Client: The target is a carrier domain-containing protein from Bacillales.

Its sequence is: MIQTVMNILCDIKESPELMSKLTPQTDIIHGVGLDSLQMINFVLALEDAFDLEIDFETFDYEHMGTIESLVLFLMRENTPSDEVASNLSKISG

The starting minibinder is: SNPPWPEMSKAEQAAALARLYAILDEYEAKFNEAEAEAAKEEAESEEMRRKKRAVRIGRRAVEITRGFARKPEFEPDVDAIRDFLQSILNQI

Predicted structure:
Amino acid sequence: MIQTVMNILCDIKESPELMSKLTPQTDIIHGVGLDSLQMINFVLALEDAFDLEIDFETFDYEHMGTIESLVLFLMRENTPSDEVASNLSKISG
Amino acid sequence: SNPPWPEMSKAEQAAALARLYAILDEYEAKFNEAEAEAAKEEAESEEMRRKKRAVRIGRRAVEITRGFARKPEFEPDVDAIRDFLQSILNQI
Repeated sequence: MIQTVMNILCDIKESPELMSKLTPQTDIIHGVGLDSLQMINFVLALEDAFDLEIDFETFDYEHMGTIESLVLFLMRENTPSDEVASNLSKISG
Repeated sequence: SNPPWPEMSKAEQAAALARLYAILDEYEAKFNEAEAEAAKEEAESEEMRRKKRAVRIGRRAVEITRGFARKPEFEPDVDAIRDFLQSILNQI
């Protein structure tokens, strides 16, 4: 998931060179720098790439504080409870 | 030509948001109409698949923008957003 988010950011910024500067701790809003239209396109691209719909009742700017925090949000909010519990069990075992 | 969002007065920001909401209502109606037309055309042509995808993207773009607009951190470029929505509509 993290690599896909990085690819999308590079596409939106039209800057393949950005890839070498991105880490999971990169701030998306202020570090990469997304304007209002780029943020809309970013969410559209995330939804298409991961086949999900982001719920704006639970989604907040803090979730774009790092690439990692966004990926964690996407995993939790868009995964059925049974599937999440199964995945955590596999990781634990 | 518009000043940056932080240089705008609160009245100007409120007017810009009101204009954005009106634009979003207008485009939502346009994408809903286009969806109804696409549903009537059940041809499996590549062109029809492309149009259905554009309709889905357009409707979702409006919803995402509404979601961001409720956030106090969001600083919309209303004209750019309108032009983007129109560009999606032009693919239909």

Consultant: All the structures and outcomes here are computed predictions, with no experimental check.

Client: What happens when the binder takes Arg53 to Tyr, Ile64 to Met and Phe74 to Asn?

Consultant: Arg53 forms a salt bridge with target Asp48, Ile64 sits against target Ile40, Val43, Leu44 and Phe56, and Phe74 touches target Ser36 and Met39. The mutant scores far below the starting design, our baseline, and has no reliable placement. Any of the three mutations could be responsible.

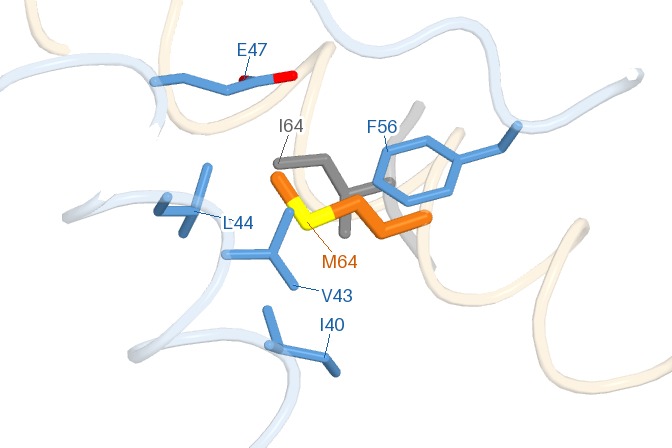
Ile64 to Met near target Ile40, Val43, Leu44 and Phe56, with the old side chain gray, the new one orange and target residues blue. In every panel, a dashed line is a polar contact in that particular model; some don't hold up in repeat predictions, and the text doesn't count them.

Client: And Arg60 to His alone?

Consultant: Arg60, in the binder's second helix, touches target Leu44 and Glu53, pairs with Glu47 and hydrogen-bonds to the Ile54 backbone. Histidine is predicted to weaken binding, leaving the pose uncertain. It probably lacks the reach and charge for this acidic patch.

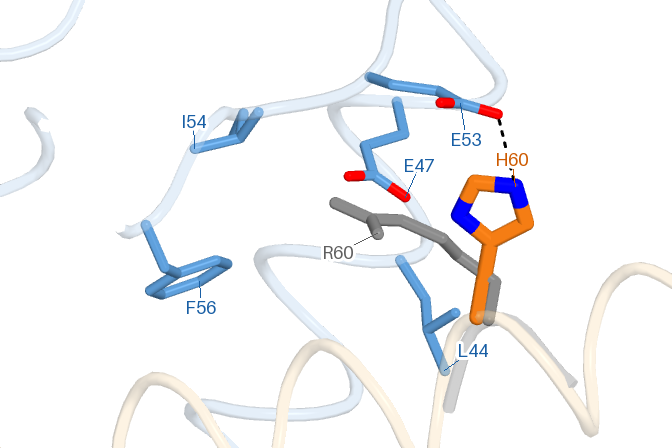
Arg60 to His beside target Glu47, Glu53 and Ile54.

Client: What about Ala80 to Met?

Consultant: Ala80, in the binder's third helix, only grazes target Leu37. The mutation is predicted to be tolerated. Methionine rests against Leu37 without evident benefit, so alanine stays.

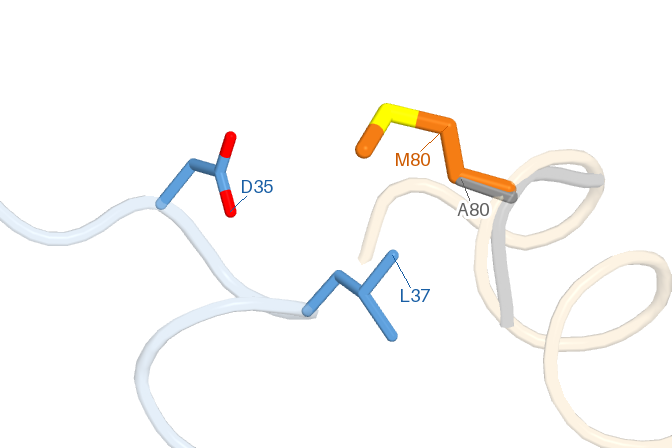
Ala80 to Met near target Asp35 and Leu37.

Client: How do Arg53 to Lys, Arg60 to Ile and Phe74 to Ile fare?

Consultant: The arginines pair with target Asp48 and Glu47 respectively, while Phe74 meets target Ser36 and Met39. This mutant scores below the baseline and cannot be placed with confidence. Losing Arg60's charge may contribute, but its effect is not isolated.

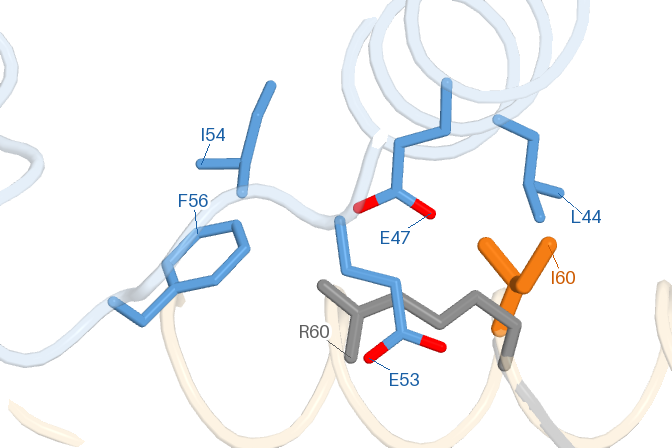
Arg60 to Ile, overlaid on the baseline pose, near target Glu47, Glu53 and Ile54.

Client: What of Ile64 to Thr with Phe74 to Asn?

Consultant: Ile64 covers the hydrophobic patch around target Val43, and Phe74 reaches from a binder loop to target Met39. The pair is predicted to be severely damaging, and no dependable pose emerges. Smaller, polar side chains probably cover these greasy surfaces poorly.

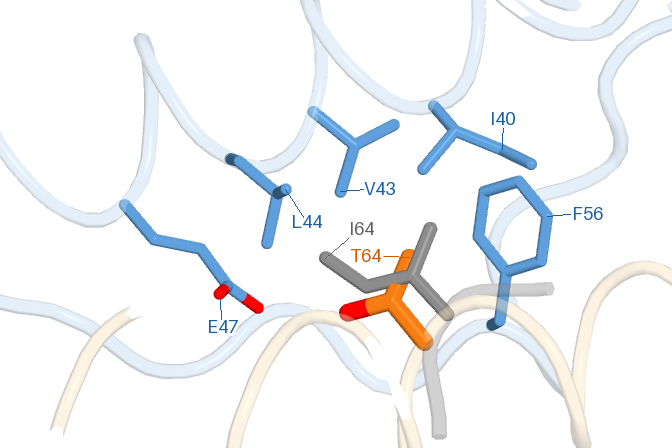
Ile64 to Thr among target Ile40, Val43, Leu44 and Phe56.

Client: And Phe68 to Leu?

Consultant: Binder Phe68 contacts target Met39, Ile40, Val43, Phe56, Phe59, Tyr61 and Met64. The mutant scores about level with the baseline and is not kept. Leucine retains Met39, Ile40, Phe56 and Tyr61, and nearby binder residues gain contacts, which may compensate for its smaller size.

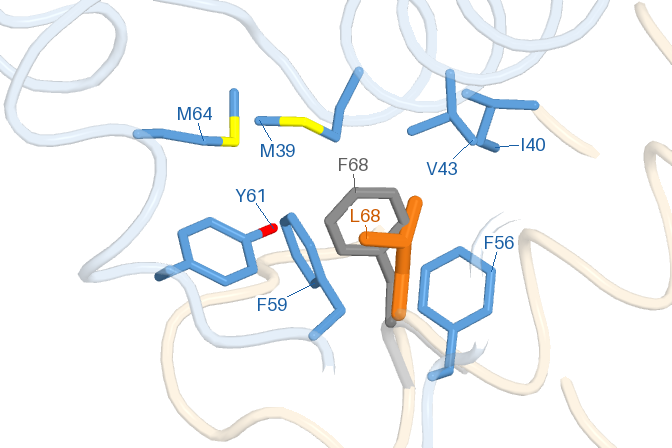
Phe68 to Leu with target Met39, Ile40, Phe56 and Tyr61.

Client: What comes of Lys71 to Glu, Glu73 to Asp and Phe74 to His?

Consultant: In this binder loop, Lys71 hydrogen-bonds to the backbone of target Phe56 and Phe59. Both it and Glu73 touch target Tyr61, while Phe74 meets target Ser36 and Met39. The combination is predicted to diminish binding sharply. Its pose is unreliable, though added negative charge near target Asp60 and the loss of Phe74 are plausible causes.

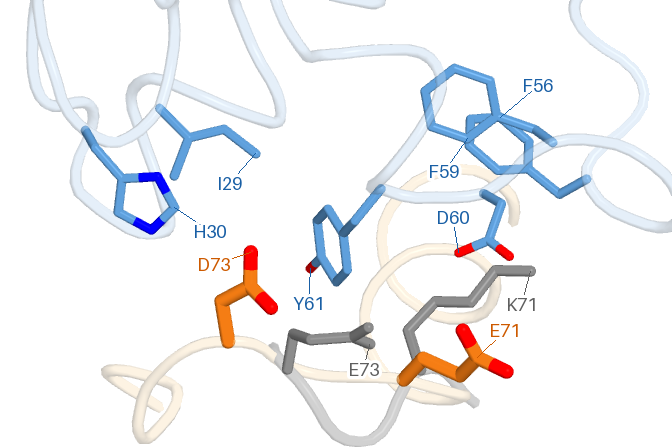
Lys71 to Glu and Glu73 to Asp near target Phe59, Asp60 and Tyr61.

Client: How about Glu37 to Ala with Lys71 to Phe?

Consultant: Glu37, in the binder's first helix, has no lasting target contact, and Lys71 makes those backbone hydrogen bonds. The pair is predicted to be tolerated, leaving the baseline unchanged. Phe71 lies against target Phe56, Phe59, Asp60 and Tyr61, but binder Phe68 loses Phe59 and Tyr61, suggesting an even trade.

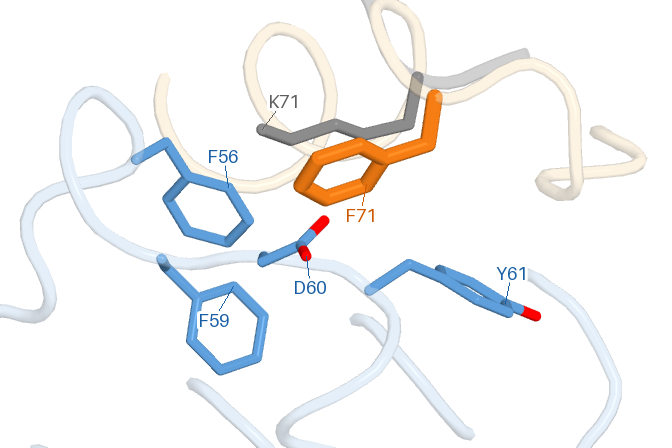
Lys71 to Phe beside target Phe56, Phe59, Asp60 and Tyr61.

Client: And Lys71 to Phe with Ala29 to Val and Glu33 to Ala?

Consultant: Lys71 bonds to the target backbone as before, while binder Ala29 and Glu33 make no consistent target contact. This mutant scores above the baseline, and all three mutations carry forward. Phe71 makes the same trade, and Val29 and Ala33 stay off the interface. They may help the first helix, but contacts do not explain the gain.

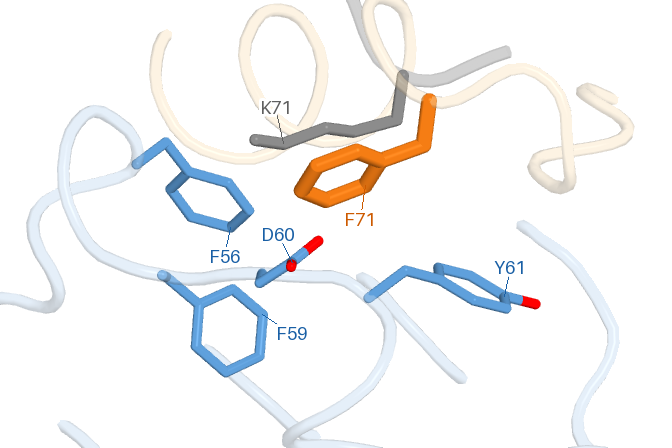
Lys71 to Phe with target Phe56, Phe59, Asp60 and Tyr61.

Client: What does Glu46 to Pro do?

Consultant: Binder Glu46 has no regular partner on the target. Proline is predicted to boost binding greatly and joins the baseline. It adds no contact, and binder Arg70 loses its salt bridge to target Glu57. Proline often suits a helix's first turn, so it may steady the start of the second helix.

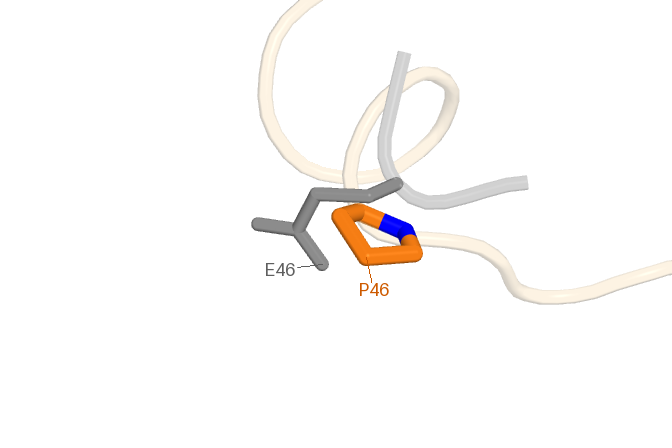
Glu46 to Pro, with no target residue close enough to draw.

Client: And Ile57 to Thr?

Consultant: Binder Ile57 leans on target Leu44. The mutant scores about the same as the baseline, so isoleucine remains. Threonine still touches Leu44, perhaps all this position requires.

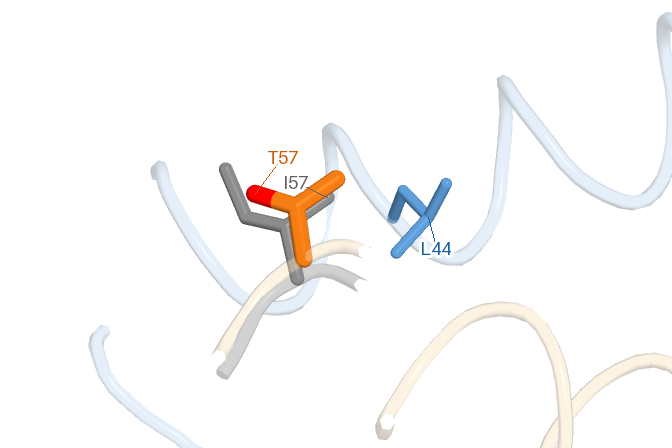
Ile57 to Thr beside target Leu44.

Client: What happens with Arg60 to Met and Asp77 to Glu?

Consultant: Arg60 now forms salt bridges with target Glu47 and Glu53, and Asp77 has a backbone hydrogen bond with target Ser36. The mutant scores far below the baseline. Met60 lies against target Val43, Leu44 and Phe56, while Glu77 loses contact. The binder shifts, with its Thr65 and Phe68 leaving target Ile40, so the lost polar links may help align it.

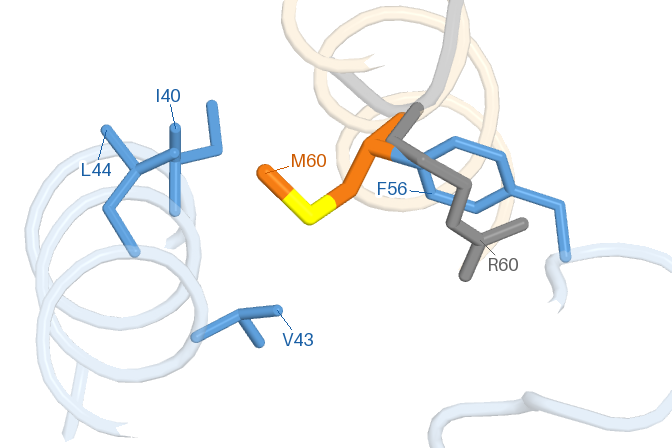
Arg60 to Met near target Val43, Leu44 and Phe56, with the old binder overlaid on the new pose.

Client: What about Ala61 to Glu, Arg70 to Met and Glu75 to Tyr?

Consultant: Ala61 brushes target Ile40 and Leu44, Arg70 hydrogen-bonds to the target's Phe56 backbone, and Glu75 skims target Ser36. The set is predicted to weaken binding. Glu61 presses on Ile40, Met70 loses contact and Tyr75 still only skims Ser36. Binder Phe84 also leaves Leu44. Placing a charge against a hydrophobic surface is one possible cost.

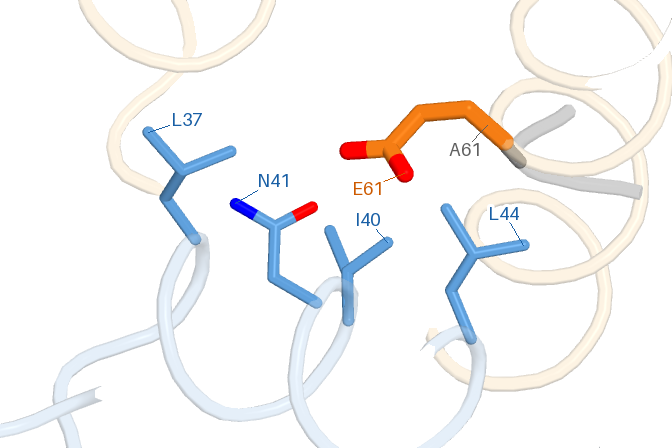
Ala61 to Glu near target Leu37, Ile40, Asn41 and Leu44.

Client: And Gln13 to Arg with Phe71 to Tyr?

Consultant: Binder Gln13 is off the interface, while Phe71 touches target Phe56, Asp60 and Tyr61. This mutant scores below the baseline. Arg13 finds no partner, and Tyr71 gains a hydrogen bond to the target's Phe59 backbone but gives up Phe56. That may be a poor exchange, although Arg13 could also matter.

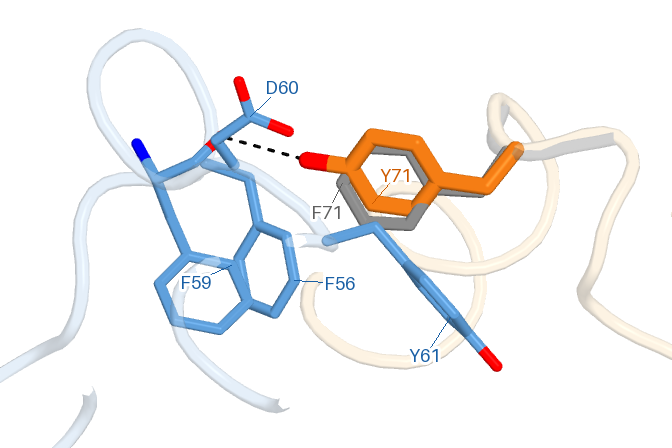
Phe71 to Tyr among target Phe56, Phe59, Asp60 and Tyr61.

Client: How do Phe74 to Leu and Ala80 to Phe fare?

Consultant: Phe74 rests on target Ser36 and Met39, and Ala80 grazes target Leu37. The pair is predicted to be strongly damaging. Leu74 contacts target Ile29 instead, Phe80 hardly engages Leu37, and binder Phe71 loses target Phe56. Removing the ring at 74 may unsettle the loop, though neither mutation appears alone.

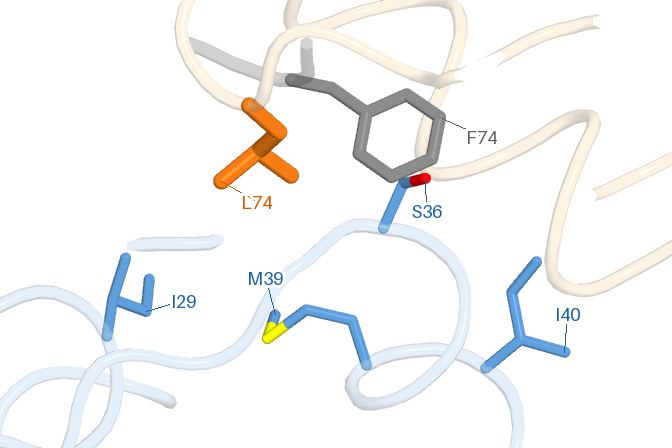
Phe74 to Leu near target Ile29, Ser36 and Met39.

Client: What of Ala61 to Trp, Gly67 to Tyr and Phe68 to Leu?

Consultant: Ala61 lightly touches target Ile40 and Leu44, Gly67 just reaches target Phe56, and Phe68 covers target Met39, Ile40, Val43 and Phe56. Together the mutations are predicted to diminish binding greatly. Trp61 meets target Leu37, Ile40 and Asn41, and Tyr67 meets target Phe56 and Phe59, each adding a hydrogen bond. However, Leu68 keeps only Met39 and Ile40, and binder Phe71 and Phe84 lose contacts. The added bulk probably disrupts the existing fit.

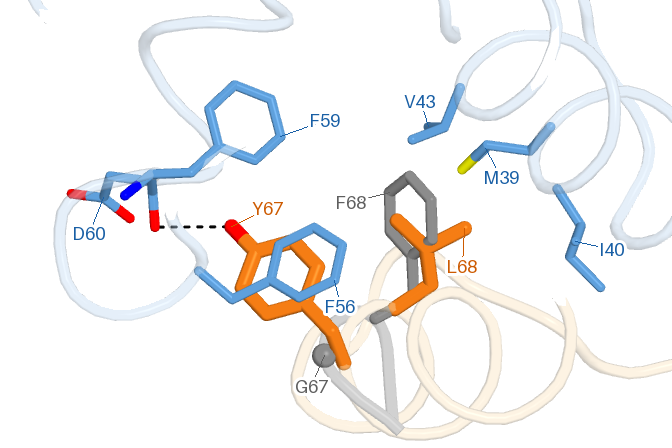
Phe68 to Leu and Gly67 to Tyr near target Met39, Ile40, Phe56 and Phe59.

Client: And Pro3 to Leu with Lys52 to Arg?

Consultant: Neither binder residue consistently touches the target. The pair is predicted to be advantageous, and both enter the baseline. The new side chains also stay off the interface, so contacts offer no explanation.

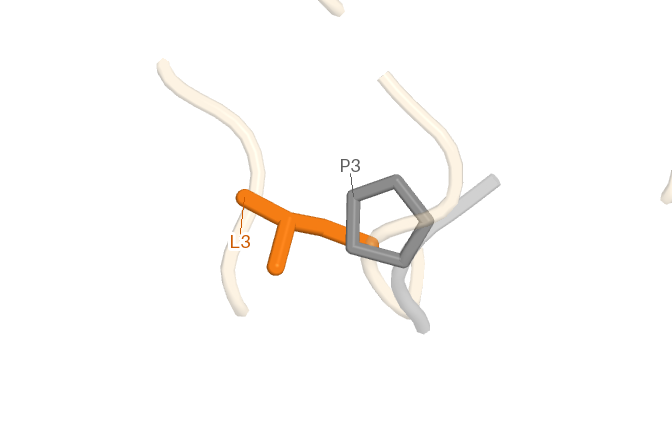
Pro3 to Leu, with no target residue near enough to show.

Client: What does Arg70 to Lys do?

Consultant: In this baseline, Arg70 only brushes target Phe56 and Glu57. Lysine is predicted to be tolerated and is not adopted. It forms a salt bridge with Glu57, which apparently adds little.

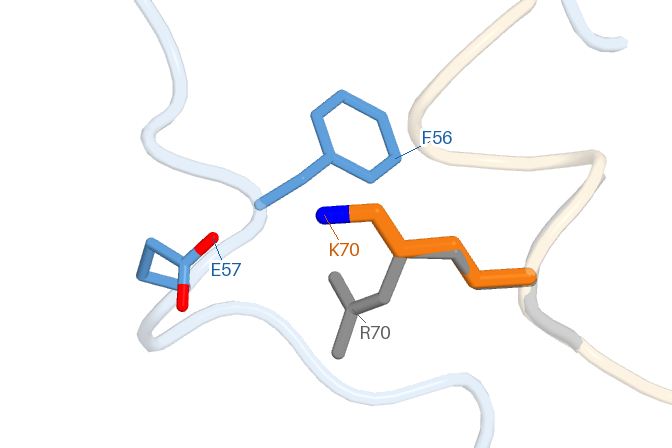
Arg70 to Lys beside target Phe56 and Glu57.

Client: Which design comes out best overall?

Consultant: The one carrying Pro3 to Leu, Ala29 to Val, Glu33 to Ala, Glu46 to Pro, Lys52 to Arg and Lys71 to Phe. It scores far above the start, with a confidently predicted interface.

Its sequence is: SNLPWPEMSKAEQAAALARLYAILDEYEVKFNAAEAEAAKEEAESPEMRRKRRAVRIGRRAVEITRGFARFPEFEPDVDAIRDFLQSILNQI

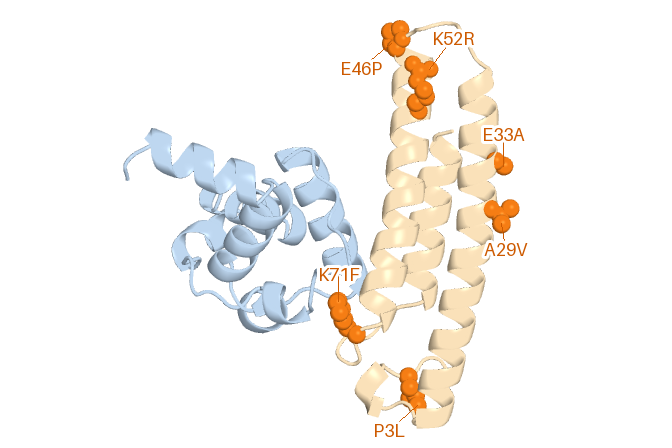
The final complex, with the target pale blue, the binder pale orange and side chains that differ from the start as orange spheres.

Client: What does this target want from a binder?

Consultant: The predictions favor a hydrophobic center with polar anchors around it. Binder Ile64 and Phe68 cover the patch around target Ile40, Val43 and Phe56, supported by binder Thr65, Ile81 and Phe84. In the binder's loop, Phe71 meets target Phe56 and Tyr61, and Phe74 meets target Met39. Binder Arg60 suits target Glu47 and Glu53, while binder Arg53 and Asp77 hold target Asp48 and Ser36. Leucine at 68 and threonine at 57 are each tolerated alone, and the clearest single gain is proline at 46, outside the interface.

The predictions disfavor replacing Arg60. They also argue against replacing Ile64 or Phe74, putting an acid at 61 or 71, and crowding 61 and 67 with large rings, although that evidence comes only from combined mutations.